# Shaping a minibinder against a Lysobacter integron gene cassette protein

The binder covers a mostly helical surface of an integron gene cassette protein from Lysobacter. Helices near the two ends of the target chain present leucine and alanine side chains among charged ones, and an acidic stretch lies alongside.

Target sequence: MDPISLEDLALLDVLQRIDHGHAPDDHSRTLRERLIESALAHADEDGTLALTDAGVERCKSLRHRMAADAEAAQVLKDREEAAQETEAP

Starting binder, 90 residues: SSKELEEFISKLKRDVARGMEMVKDIVEEIESPEERKEFLRNFGKMLLINVLAQVARFIRRHPEDRKEALDFFYELESKIERFFNRLINQ

This is the structural model for those sequences.
Amino acid sequence: MDPISLEDLALLDVLQRIDHGHAPDDHSRTLRERLIESALAHADEDGTLALTDAGVERCKSLRHRMAADAEAAQVLKDREEAAQETEAP
Amino acid sequence: SSKELEEFISKLKRDVARGMEMVKDIVEEIESPEERKEFLRNFGKMLLINVLAQVARFIRRHPEDRKEALDFFYELESKIERFFNRLINQ
């Protein structure tokens, strides 16, 4: 199981911000255009971005992969804490 | 295992360096200071989780390298935390 890529981490953050109603700053025209071009977001009449169905599905997929990474990281942390307690005099 | 550990360390260093450059580019596009700090805090946490997950998966395949891989992770974690804290506090 491969970890989520760094590019996909950045994508996840942006998609989550849009989903939560945080419009990108007006100066992020390139980001807006790329998301619209990729059919992950669309602009309302006032220019506010909202996720398309594809954007929502992409966000869910990325969140699932991130959760898998978080679980793997937590297991290692738990094992290290247990090992240190066992070996401490 | 020593050869595989060195390859893993080298690849992870390159990936993190690329991630740090990507963060700088993204931060330049965020005008709001509050949104910039929120991005940095969230992405920093996700990056550390991603790095630790990669280390965990490597250790599963190469348990004989556990200590060295963890020592590398702690060194890299410190660098990542300093990078993000510096950007957040500007």

At the start, the binder's first helix meets the target around Leu6, its second reaches from target Leu9 across to Leu76, and its third touches target Glu80. Every structure and every effect on binding described here comes from computation, not experiment. Each step makes one or more replacements in the working design, the best binder so far, and is judged against it.

## The loop and the second helix

Q: Is Glu31Pro predicted to bind more strongly than the starting design?

A: No, predicted binding weakens. Glu31, in the loop after the binder's first helix, lies against target Asp25. Proline removes that pairing of like charges, but the variant cannot be placed reliably on the target. Its rigid ring may suit the loop poorly.

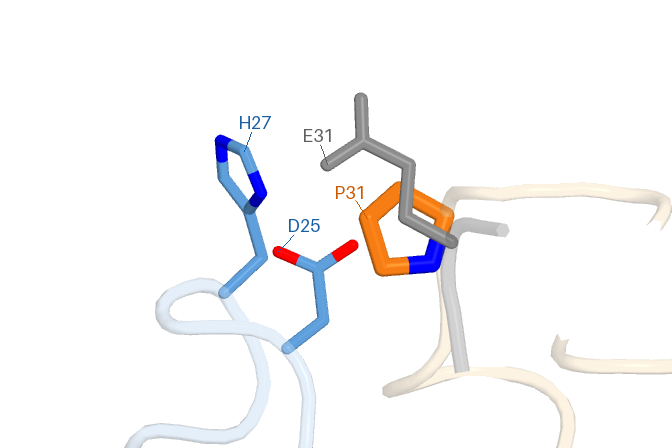
Glu31Pro, with the old side chain in gray, the new one in orange, and target Asp25 and His27 in blue. Only one of the repeated predictions is pictured each time, with dashes for its possible hydrogen bonds; the text counts only contacts that most of the models share.

Q: Would you call Phe43Ser a gain or a loss for modelled binding?

A: Seemingly neither. Phe43, on the binder's second helix, rests on target Leu9 and Ala10, whereas serine only grazes Leu9 and Leu12. The binder shifts, losing the salt bridge from its Arg18 to target Glu7 but bringing its Met22 and Val23 onto target Leu9, which may compensate. Phenylalanine stays.

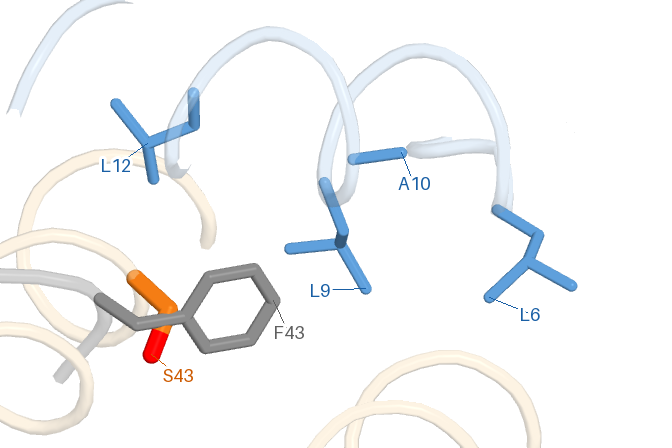
Phe43Ser beside target Leu6, Leu9, Ala10 and Leu12.

Q: Rank Phe39Tyr/Gln54Phe against the working design: which is expected to bind more strongly?

A: The working design. On its second helix, Phe39 contacts target Asp13 and Gln54 contacts target Pro3. Both replacements add bulk, but no trustworthy arrangement of the complex emerges, and the blame cannot be assigned to either alone.

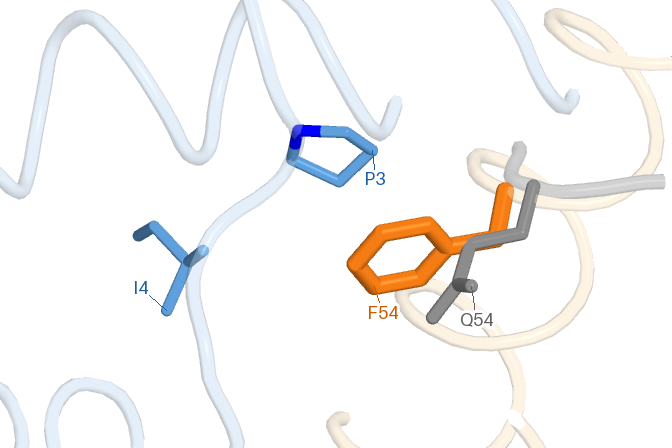
Gln54Phe beside target Pro3 and Ile4.

Q: Is Ile49Val likely to harm binding?

A: No, it is predicted to be neutral. Ile49, midway along the binder's second helix, touches target Met66, Asp69 and Ala70. Valine, one carbon smaller, keeps the two nonpolar partners, which may be the ones that matter. With nothing gained, isoleucine stays.

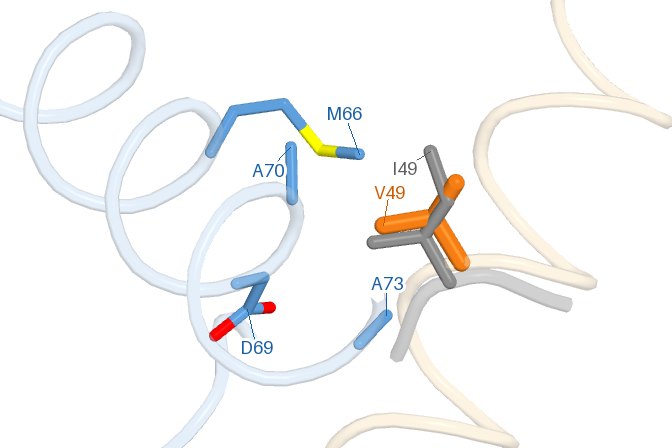
Ile49Val among target Met66, Asp69, Ala70 and Ala73.

Q: True or false: Phe39Trp changes computed binding very little.

A: False; computed binding deteriorates. The binder's Phe39 lies against target Asp13, and with tryptophan the binding geometry becomes uncertain. Both variants with a larger side chain here fare worse, suggesting limited room, although only this one isolates the position.

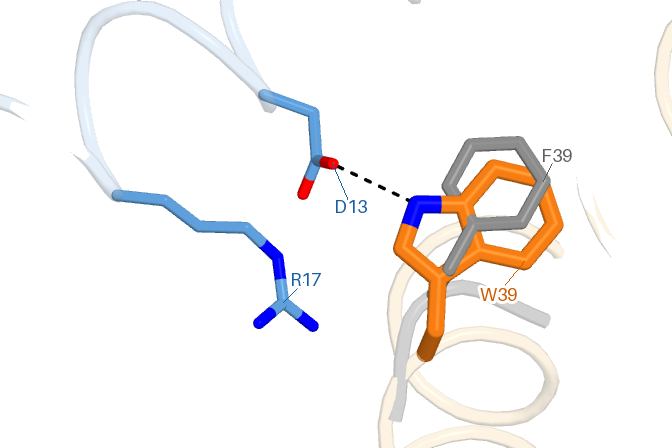
Phe39Trp near target Asp13 and Arg17.

Q: Does Glu38Gln/Met46Val bring stronger predicted binding?

A: No; it matches the working design, which is retained. On the binder's second helix, neutral Gln38 gives up glutamate's salt bridge to target Arg17. Val46 keeps methionine's contact with target Met66 but exchanges Leu9 for Ile4. The binder also shifts, which may help it absorb the losses.

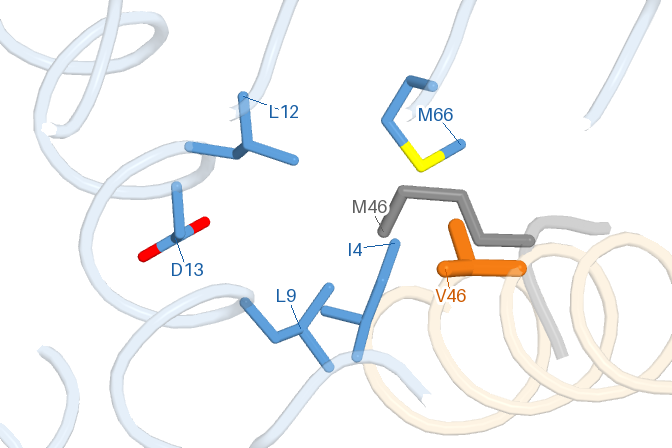
Met46Val with target Ile4, Leu9, Leu12, Asp13 and Met66.

Q: In your view, is Gln54Ser a predicted gain or loss?

A: Apparently a wash, so glutamine stays. Serine touches target Met1 instead of Pro3, and the binder's Arg18 loses its salt bridge to target Glu7. Neither original contact seems essential.

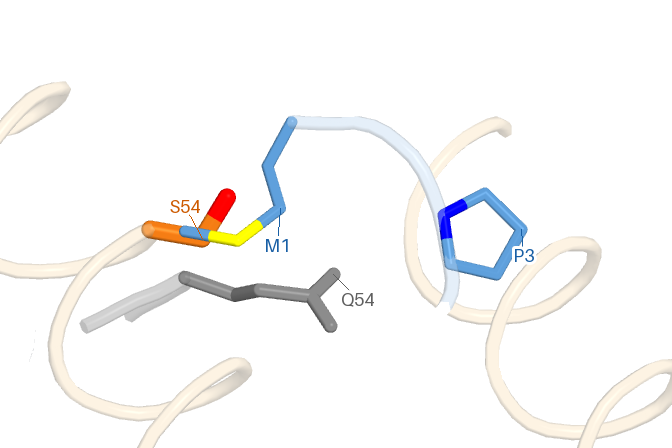
Gln54Ser near target Met1 and Pro3.

## Along the target's C-terminal helix

Q: Which should bind more strongly in the model, Ala56Phe or the working design?

A: The working design, by a wide margin. Ala56, on the binder's second helix, sets its methyl group against target Leu76. With phenylalanine, no dependable placement is found. The helices plausibly approach too closely here to admit an aromatic ring.

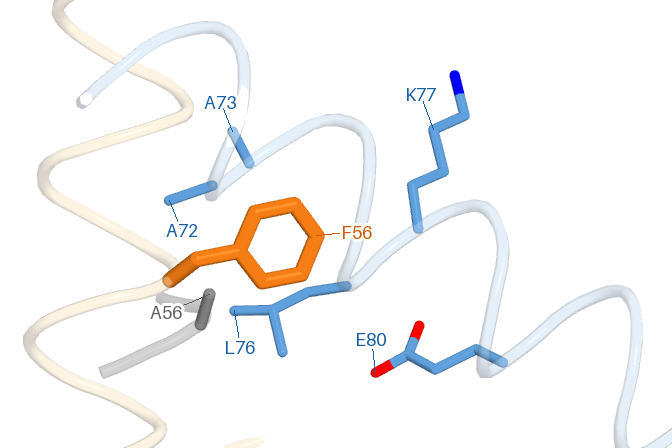
Ala56Phe facing target Ala72, Ala73, Leu76, Lys77 and Glu80.

Q: Is Leu52Arg expected to harm binding?

A: No, it is likely neutral. Leu52, on the binder's second helix, contacts target Ala73, Leu76 and Lys77, and arginine keeps only Ala73. A new hydrogen bond from binder Tyr74 to target Glu80 may offset the lost packing. The replacement is not adopted.

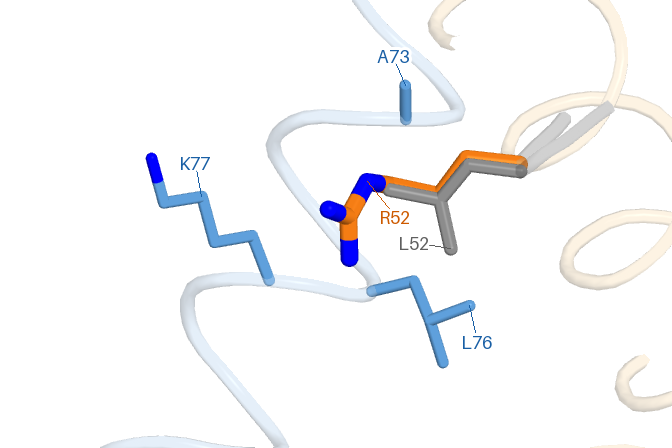
Leu52Arg beside target Ala73, Leu76 and Lys77.

Q: True or false: Leu52Met makes little difference to predicted binding.

A: True. Methionine, also nonpolar, preserves leucine's contacts with target Ala73, Leu76 and Lys77. Binder Tyr74 again bonds to target Glu80, yet nothing improves, so that bond may be worth little and position 52 may simply be tolerant. The starting sequence remains the working design.

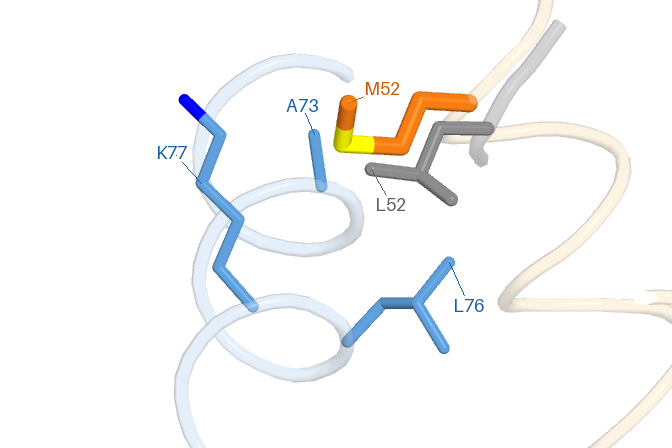
Leu52Met beside target Ala73, Leu76 and Lys77.

## The first helix and its neighbours

Q: Does Asp15Leu/Glu29Asp strengthen modelled binding?

A: Yes, greatly, and the pair enters the working design. Both positions lie on the binder's first helix. Asp15 hardly reaches target Leu6, whereas leucine settles against it, matching one nonpolar side chain with another. Binder Arg18 also comes to rest on that target leucine.

At the helix's end, Glu29 only brushes target Ser28. The shorter aspartate hydrogen-bonds to target Ser28 and Thr30 and to the backbone of Arg29 and Thr30, while nestling against Ser28 and Arg29. A carboxylate is well suited to accepting bonds from hydroxyls and backbone amides. Either replacement could help, and their shares cannot be separated.

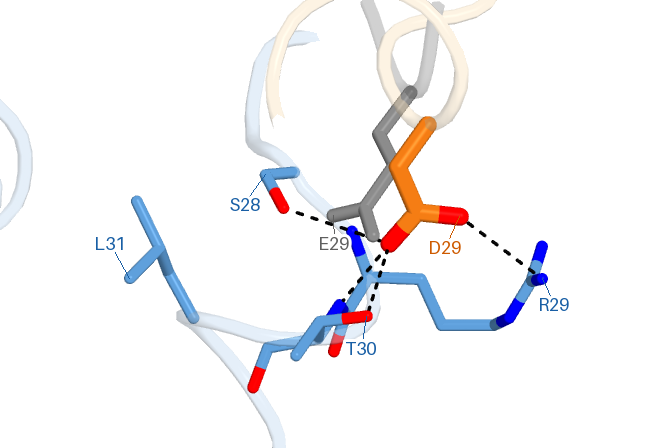
Glu29Asp with target Ser28, Arg29, Thr30 and Leu31.

Q: In this new setting, would you judge Glu31Pro a gain or a loss?

A: A predicted loss again. The binder's Glu31 now has no lasting target contact, while proline touches target Asp25, so the contacts do not explain the decline. Proline restricts the backbone and lacks an amide hydrogen, and either feature could account for both results in this loop.

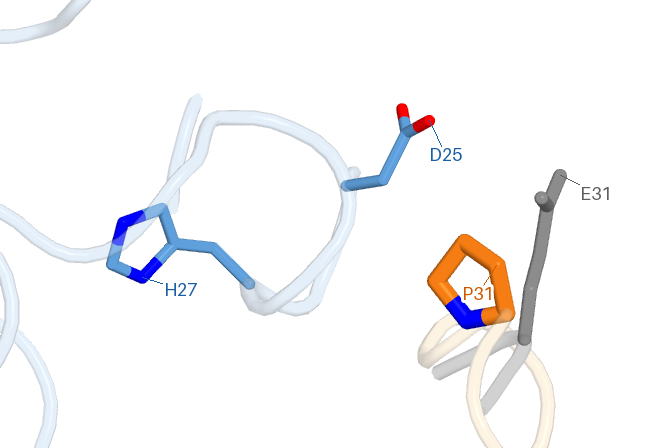
Glu31Pro near target Asp25 and His27.

Q: Rank Glu35Gly against the working design: which has the stronger computed binding?

A: The variant appears stronger and is carried forward. Glu35, early in the binder's second helix, forms a salt bridge with target Arg17 but also presses against the negatively charged target Asp26. Glycine scarcely meets either. Binder Ile30 now lies against target Asp26 and His27, and binder Glu31 makes a backbone-to-backbone hydrogen bond with target Asp25. Relieving the repulsion and letting the loop settle seem to outweigh the lost bridge.

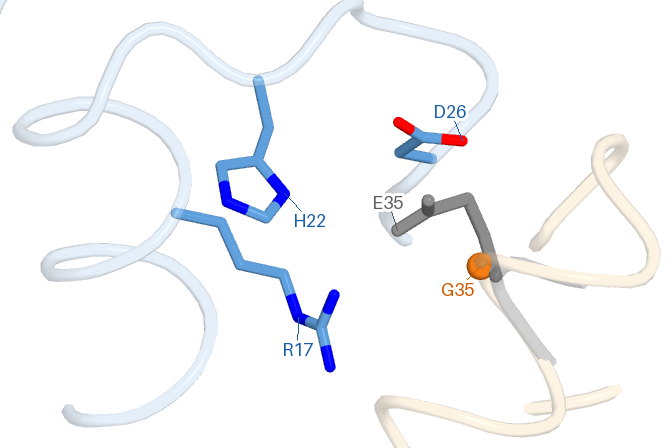
Glu35Gly with target Arg17, His22 and Asp26.

Q: Is Lys11Arg likely to be harmful to binding?

A: No, it is predicted to help, and it is kept. Neither side chain makes steady contact with the target from this first-helix position. Elsewhere, binder Asp29 renews its hydrogen bonds to target Ser28 and the Arg29 backbone, while some packing lapses, including binder Phe39 on target Asp13 and binder Leu52 on target Leu76. The benefit may be indirect; the contacts offer no clear cause.

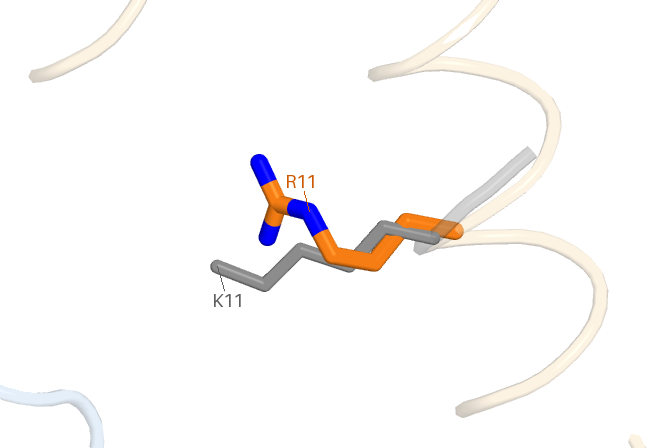
Lys11Arg, with no target residue close enough to be drawn.

Q: True or false: Asp29Gln leaves modelled binding nearly unchanged.

A: False; modelled binding weakens, so aspartate stays. Glutamine still hydrogen-bonds to target Ser28 and Thr30, but loses the salt bridge, packing and backbone bonds with target Arg29. Since the original glutamate also made little contact here, short reach and negative charge probably both matter.

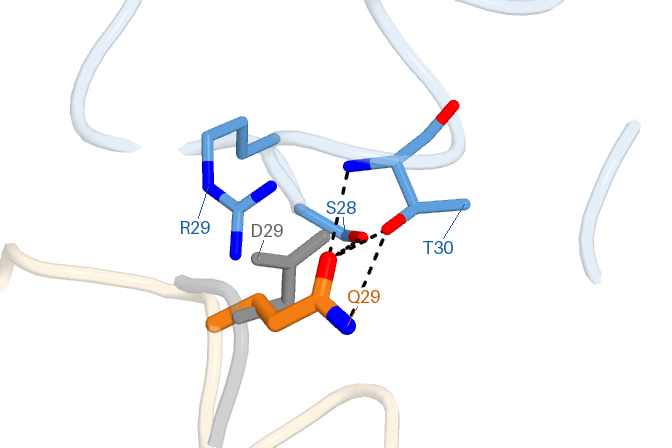
Asp29Gln beside target Ser28, Arg29 and Thr30.

Q: Is Arg18Met/Leu47Phe predicted to bind more strongly than the working design?

A: No, predicted binding weakens, and the pair is dropped. On the binder's first helix, Arg18 leans on target Leu6, whereas methionine finds no stable partner. On the second, Leu47 only skims target Leu6 and Leu9, and phenylalanine makes fuller contact with Leu6. Some packing is gained elsewhere, but binder Asn42 loses its hydrogen bond to target Asp13, and binder Met46 leaves target Leu12. Either replacement, or both, could be responsible.

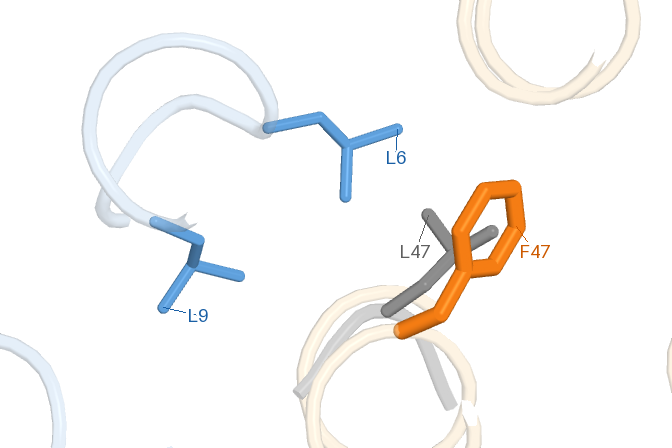
Leu47Phe near target Leu6 and Leu9.

## The whole interface

The best design carries Lys11Arg/Asp15Leu/Glu29Asp/Glu35Gly. It is predicted to bind far better than the start, and its interface is modelled with confidence.

Final sequence: SSKELEEFISRLKRLVARGMEMVKDIVEDIESPEGRKEFLRNFGKMLLINVLAQVARFIRRHPEDRKEALDFFYELESKIERFFNRLINQ

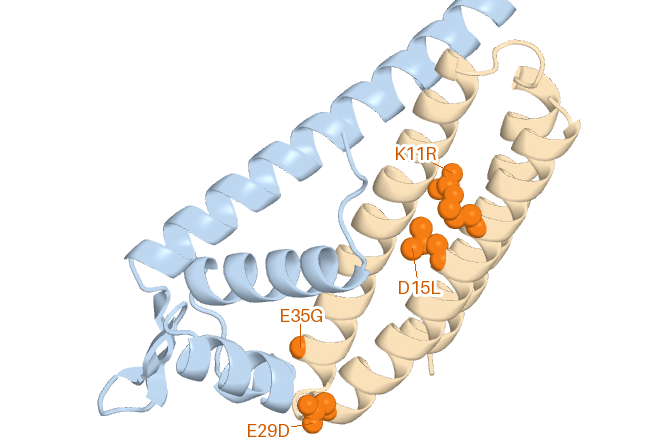
The final complex, with the target in pale blue, the binder in pale orange, and side chains that differ from the start as orange spheres.

The predictions favor nonpolar cover for the target's helices. Binder Leu15 and Met22 meet target Leu6, binder Phe43 and Met46 cover target Leu9, binder Ile49 meets target Met66, and binder Ala56, Ile59 and Leu70 gather around target Leu76. Polar links accompany this packing, from binder Asn42, Arg57 and Arg66 to target Asp13, Asp69 and Glu80 respectively, though no step tests them directly. Binder positions 43, 49, 52 and 54 tolerate the single replacements tried, without gain.

Along target Asp25 to Thr30, the predictions favor a short, acidic side chain at binder position 29 and glycine over glutamate at 35. They also prefer arginine to lysine at binder position 11, for unclear reasons. They argue against proline at 31, glutamine at 29, the Arg18Met/Leu47Phe pair, a larger ring at 39 and, above all, a bulky ring in place of the small alanine at 56.